# Designing a minibinder for mitochondrial ribosomal protein uS10m

The target is the small ribosomal subunit protein uS10m from Rhabditomorpha, possibly just one domain of it.

Target sequence: MMPDKLFRSIELEYRGHDPAVLKSYTKFLNSVCSHLNLTKGRFKILPYVRWVQYALRSKFVHKKYKLHYETRTYIRRFEVLNLTGSTASTFLEYIERNIPEGVGMRVGYVEMQPLPPTITSKQ

The 66-residue starting binder: DDELEIKYYIEIYVKKDKNGERRYRLLRVRRYILSNGEELEEESEYFSSDSLKEILEKLEELINEN

Predicted structure:
């Protein structure tokens, strides 16, 4: 059970090879936020990551050519603001169960603390 | 005013070769931010599990570690 601490934000970064799947999951996240009365923060569609693999094929005297295969990893970032620990735990469990096949996800909890005035001279 | 930024990341991986089982990694990143906006130090700590419950229990421990 998460402590009932207020997090400044929860950052969701999800990645997949099918942008339509990410779009659908974004709709799901918006729906969850609406049902739980959560305040949304920034939403970003980040540049995809491209990986290219070449396959060499030579078959005829006048043709040497490369076949290449491109893999794209699309990335979206969705932010939710001002969650308590209990609400954040409920939110995480619900969204985790609904992560589409082929999608990877990173959930970030952000907390800011003031540093106490230092009493020591360790610098 | 100097601040400590603490980020807790839960990374969720679906294992291809294990019937779609999930693997989780918990990451704590602490970053010291000076009043002038300069960042001086970053510390990272990792914990891995196949159980979301274990990850959440560890997260609770880390949050209460102050």
């Amino acid at each position: 059970m998460m402590p009932d601490k207020l997090f400044r934000s929860i950052e969701l970064e999800y990645r997949g090879h099918d942008p339509a799947v990410l779009k659908s999951y974004t709709k799901f996240l918006n729906s969850v936020c609406s049902h739980l009365n959560l305040t949304k923060g920034r939403f970003k569609i980040l540049p995809y990551v491209r990986w290219v693999q070449y396959a060499l094929r030579s078959k005829f005297v006048h043709k040497k050519y490369k076949l290449h295969y491109e893999t794209r990893t699309y990335i979206r970032r969705f932010e939710v603001l001002n969650l308590t620990g209990s609400t954040a735990s409920t939110f995480l469990e619900y969204i985790e169960r609904n992560i589409p096949e082929g999608v990877g996800m990173r959930v970030g909890y952000v907390e800011m603390q003031p540093l106490p005035p230092t009493i020591t001279s360790k610098q | 005013d100097d601040e400590l930024e603490i980020k807790y990341y839960i990374e969720i991986y679906v294992k291809k070769d294990k019937n779609g089982e999930r693997r989780y990694r918990l990451l704590r990143v602490r970053r010291y931010i000076l009043s002038n906006g300069e960042e001086l130090e970053e510390e990272s700590e990792y914990f891995s599990s196949d159980s979301l419950k274990e990850i959440l229990e560890k997260l609770e421990e880390l949050i209460n570690e102050n």

The site includes the target's strand from M105 to Q113, the neighbouring helix carrying E96, and the N-terminal residues. The binder pairs its first strand with that target strand and lays its helix alongside. Every structure and binding outcome here is computed, and none is measured.

## The rim and the binder's helix

The first design combines R22→K and L34→F. The binder's R22, in a loop, lies against target E96 and forms a salt bridge with it, while L34, in the second strand, has no stable target contact. Predicted affinity rises, and the pair becomes the current lead. K22 keeps both interactions and adds a hydrogen bond to the E96 backbone, and F34 reaches target L115 and I119. Either substitution could be responsible.

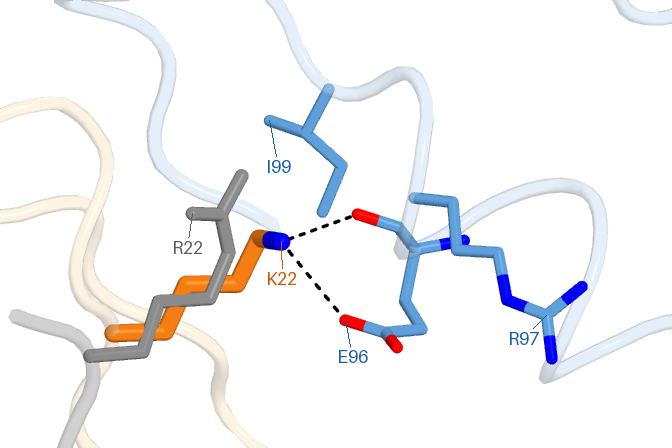
R22→K near target E96, R97 and I99, with the old side chain gray, the new one orange and target residues blue. Throughout, dashed lines are the polar contacts of just the one model drawn; the discussion ignores those that don't recur across predictions.

Next comes E60→M in the binder's helix. The glutamate rests on target M1, M2 and P3 and hydrogen-bonds to the backbone of M1 and M2. The modelled interaction gets weaker, so E60 stays. Methionine only grazes M2 and P3, although binder I10 gains contact with target Y109. Losing the polar attachment to the N-terminus may explain the drop.

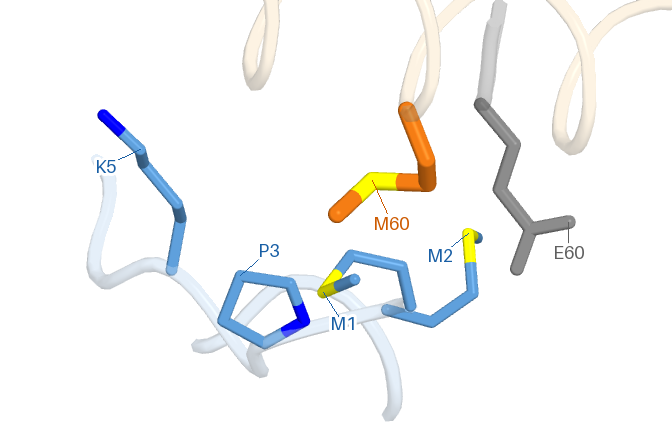
E60→M beside target M1, M2, P3 and K5.

Further along the helix, I63→V shortens a side chain that sits against target K5 and F7. This is expected to help, and it joins the current lead. Valine touches the same residues, so the contacts don't explain the gain.

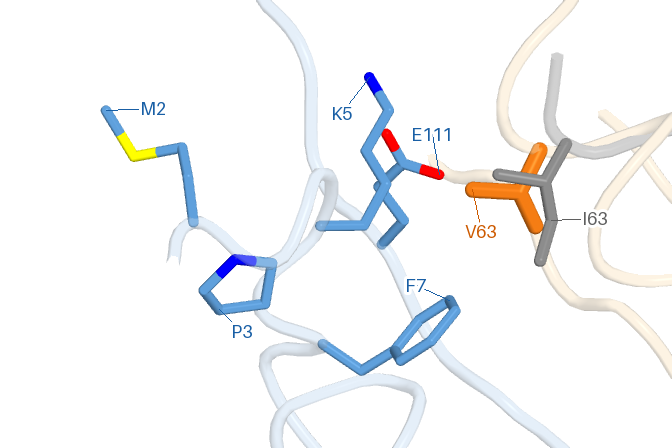
I63→V with target K5, F7 and their neighbours.

The binder's L52 nestles against L92, E93 and E96 on the target helix. With L52→F, the binder is much less likely to bind, by the model, and leucine is kept. No reliable bound arrangement emerges. The rigid ring may be too bulky for the space between the helices.

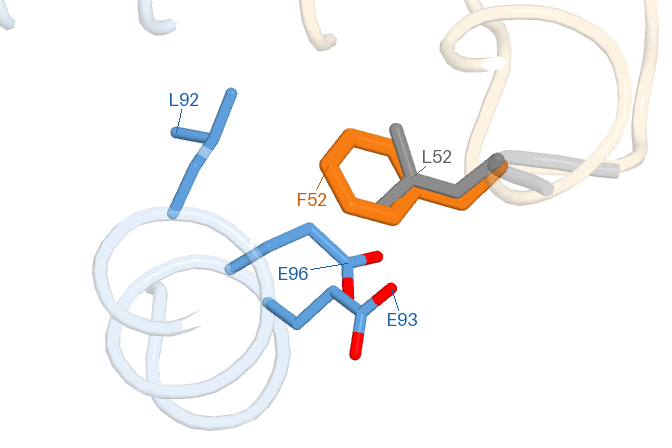
L52→F facing target L92, E93 and E96.

## The binder's strands and the helix beside them

I33→H changes a second-strand residue with no lasting target contact. Predicted affinity is lower, and the substitution is dropped. Histidine makes no lasting contact either. The cost may lie within the binder, since isoleucine generally suits a β-strand better.

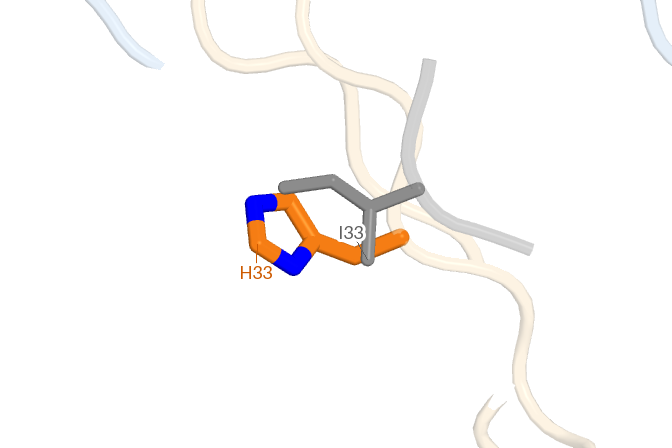
I33→H, with no target residue near enough to draw.

At the start of the binder's first strand, E3→S trims a side chain that lies on target M112. Predicted affinity falls sharply, so the current lead stands. Serine merely brushes M112, Q113 and L115, and binder D2 loses its backbone hydrogen bond to target L115. The longer side chain probably covers M112 and steadies this end of the pairing.

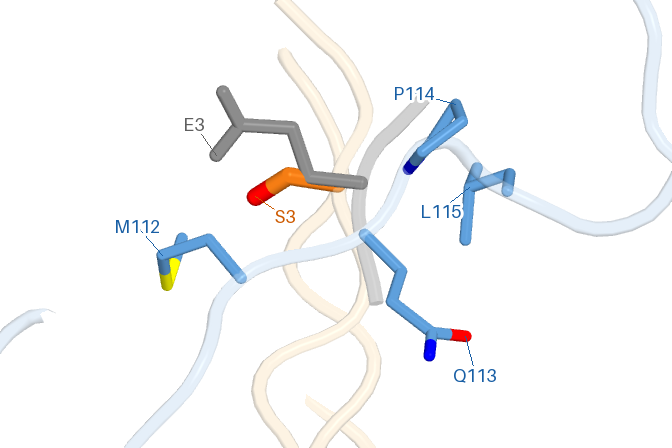
E3→S alongside target M112, Q113, P114 and L115.

The binder's I6 shares a backbone hydrogen bond with target E111 and presses against E111 and Q113. I6→T is expected to hurt and is not kept. Threonine preserves both interactions with E111 but loses Q113, which binder L4 now touches. The smaller, more polar side chain likely buries less surface.

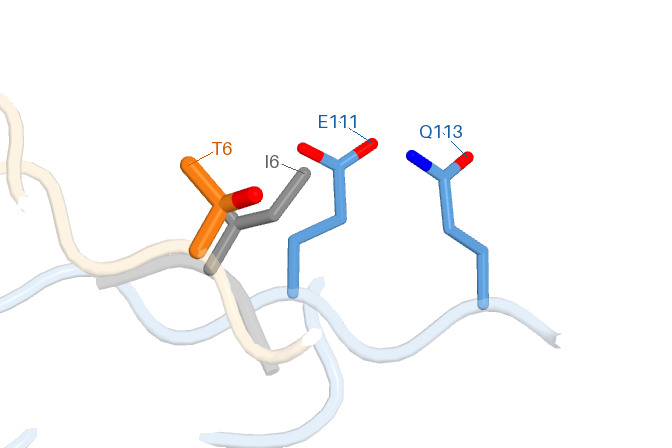
I6→T next to target E111 and Q113.

Back on the binder's helix, L52→Q replaces the leucine that meets target L92, E93 and E96. The modelled interaction gets far weaker, and leucine stays. The model finds no convincing placement for this binder. Together with the phenylalanine result, that suggests a spot needing both hydrophobic character and a particular shape.

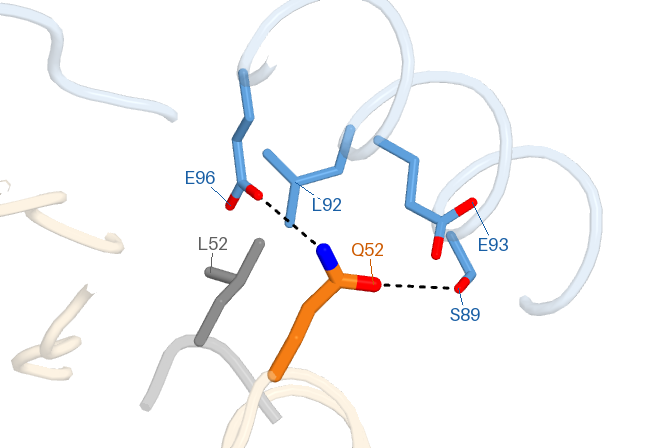
L52→Q with target S89, L92, E93 and E96.

K7→V and Y8→D come together in the middle of the binder's first strand. K7 forms a salt bridge with target E11 and lies on V110. Y8 rests against target F7 and Y109, pairs with the Y109 backbone and hydrogen-bonds to E111. Predicted affinity is much lower, and neither is retained. The complex has no dependable geometry. Losing the salt bridge, swapping an aromatic ring for a charge, or both could be the cause.

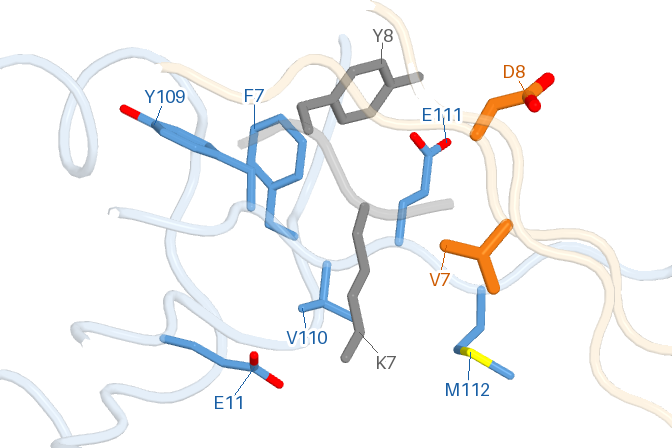
K7→V and Y8→D laid onto the earlier design's pose, near target F7, E11, Y109, V110 and E111.

In the binder's second strand, L27→F enlarges a residue that has no consistent contact with the target. The design is more likely to bind, by the model, and becomes the current lead. The ring makes only glancing contact with target R106. That seems too little to explain the gain, which might instead reflect packing within the binder.

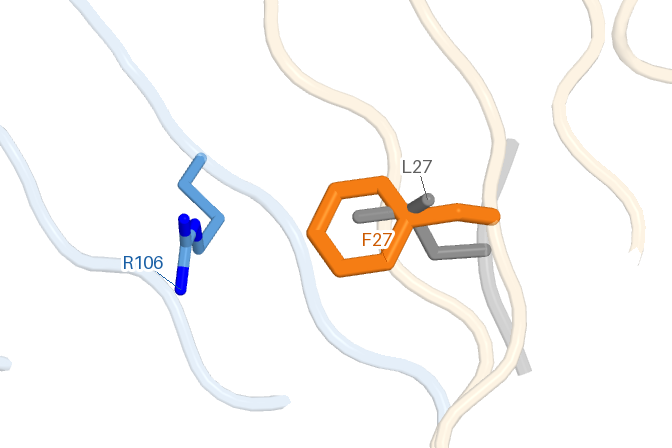
L27→F near target R106.

The binder's I10 pairs with target V107 through a backbone hydrogen bond. I10→H is expected to hurt badly, so isoleucine remains. The prediction no longer settles on a trustworthy complex. Histidine can make the same backbone bond, so its polar ring probably fits poorly among the nearby hydrophobic side chains.

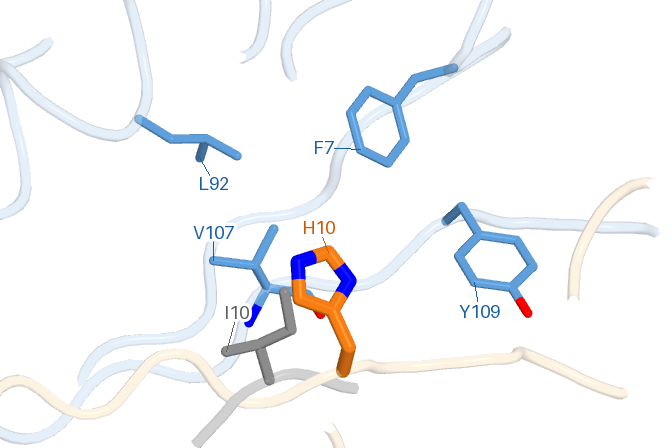
I10→H among target F7, L92, V107 and Y109.

## The loop after the first strand

V14→P alters a binder loop residue that just skims target V103. The modelled interaction gets stronger, and proline is carried forward. P14 settles against target G102, V103 and G104, while binder K22 loses its packing and salt bridge with target E96. The compact ring plausibly fits this glycine-rich stretch and stiffens the binder's loop, outweighing that loss.

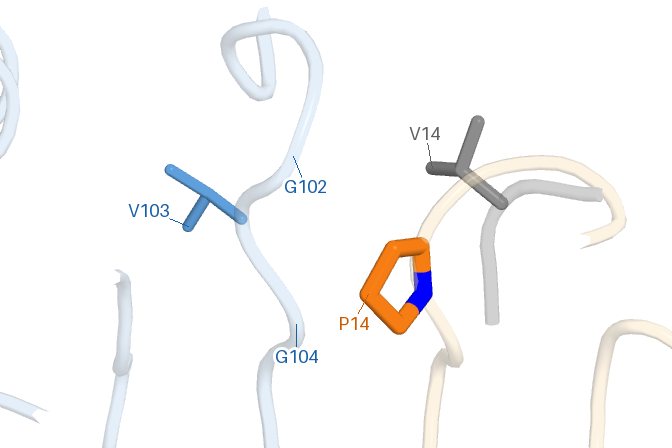
V14→P against target G102, V103 and G104.

## The helix face and nearby strand contacts

E60→K reverses the charge of a binder residue that, in the current lead, simply leans on target M2. Predicted affinity is essentially unchanged, and E60 stays. Lysine touches M2 as well, so a negative charge seems unnecessary. Given the methionine result, the position may prefer a polar residue, though that test used an earlier lead.

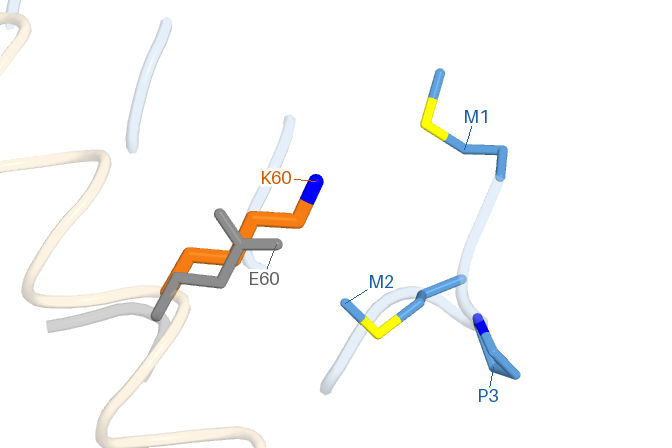
E60→K beside target M1, M2 and P3.

The binder's L56 contacts target E93. L56→M makes no real difference to predicted binding and is not adopted. Methionine lies against target S89 and L92 instead, apparently trading one contact patch for an equivalent one.

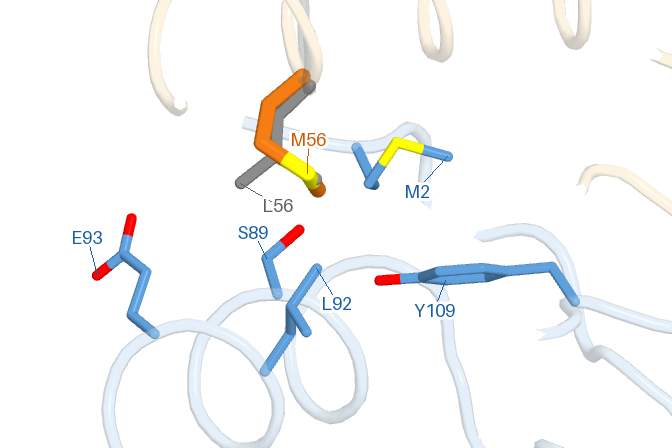
L56→M with target S89, L92, E93 and their neighbours.

L52→F is now tried on the current lead, where the binder's leucine touches target E93 and E96. Predicted affinity falls steeply, and leucine is retained. This time the ring sits on target L92, E93 and E96. Elsewhere, binder K7 loses its salt bridge to target E11, binder Y8 leaves target F7, and binder L59 leaves target Y109. The extra bulk probably shifts the binder out of its fit.

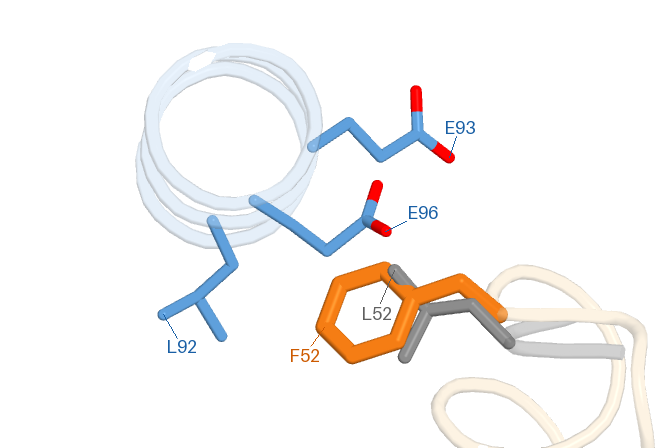
L52→F in the later lead, with target L92, E93 and E96.

Another design pairs E11→D with L52→F. The binder's E11 forms salt bridges with target R15 and R106 and lies along R106, while L52 touches target E93 and E96. The modelled interaction is much weaker, and both are discarded. The shorter D11 keeps only the R106 salt bridge, and F52 adds target L92. Binder L56 and V63 gain target L92 and Y109 respectively, but the K7 salt bridge and the contact between Y8 and target F7 disappear again. L52→F alone already causes a large predicted loss, so the effect of E11→D is unclear.

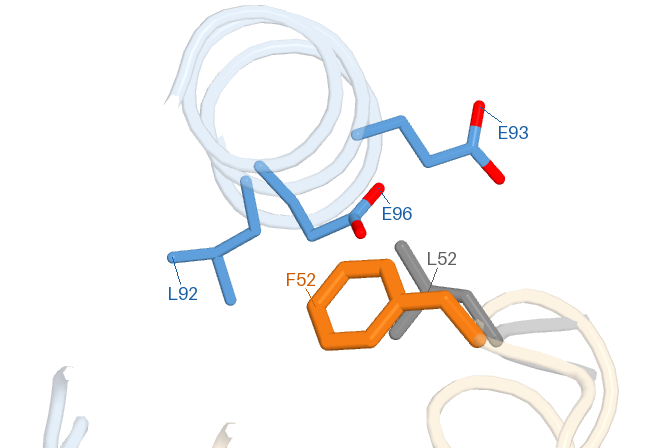
L52→F from the design with E11→D, near target L92, E93 and E96.

L59→E puts a charge where the binder's helix rests on target Y109. By the model, this design is far less likely to bind, and it is set aside. No credible docked structure results. Burying a carboxylate against that aromatic surface is probably costly.

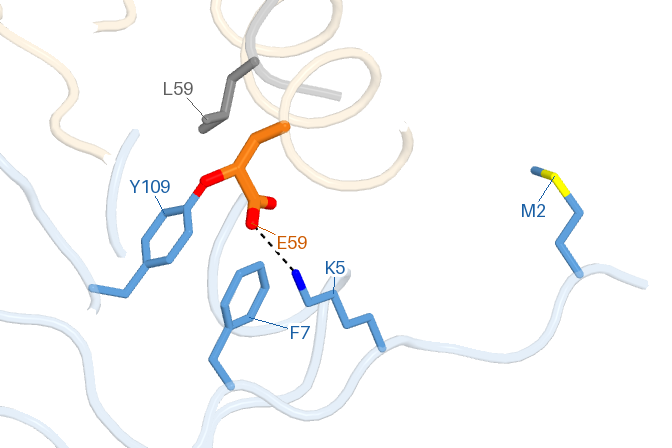
L59→E near target M2, K5, F7 and Y109.

## The whole interface

The best design carries V14→P, R22→K, L27→F, L34→F and I63→V. Its predicted affinity is much higher than the starting binder's, and its interface is modelled with confidence.

Final sequence: DDELEIKYYIEIYPKKDKNGEKRYRLFRVRRYIFSNGEELEEESEYFSSDSLKEILEKLEELVNEN

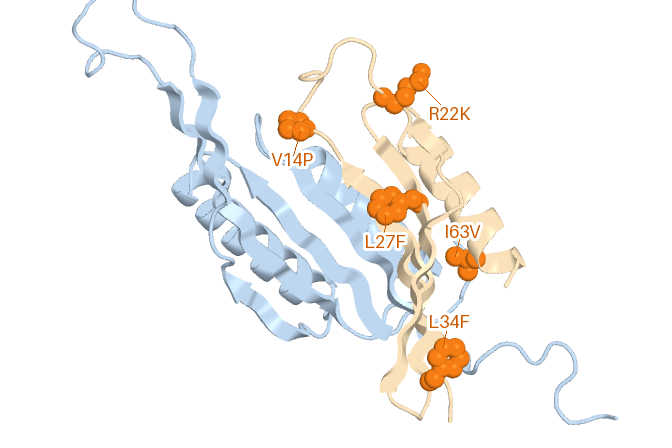
The final complex, with the target pale blue, the binder pale orange and the substituted side chains as orange spheres.

The predictions favor a binder that pairs backbone to backbone with target M105, V107, Y109, E111 and Q113. On that binder strand, they favor a long side chain at position 3 over target M112, and isoleucine at 6 and 10. Binder K7, Y8 and E11 offer complementary charges and an aromatic ring, though none is tested alone. Beyond the strand, proline at 14 suits target G102 to G104.

On the binder's helix, the model prefers leucine at 52 against the target helix, a hydrophobic residue at 59 over target Y109, and valine at 63 by target K5 and F7. Position 56 accepts leucine or methionine, and 60 accepts either charge. Phenylalanine at 27 is favored, while K22 and F34 are supported only as a pair.

The predictions argue most strongly against phenylalanine or glutamine at binder position 52, histidine at 10, glutamate at 59, serine at 3, and V7 combined with D8. Threonine at 6, histidine at 33 and methionine at 60 carry smaller predicted costs.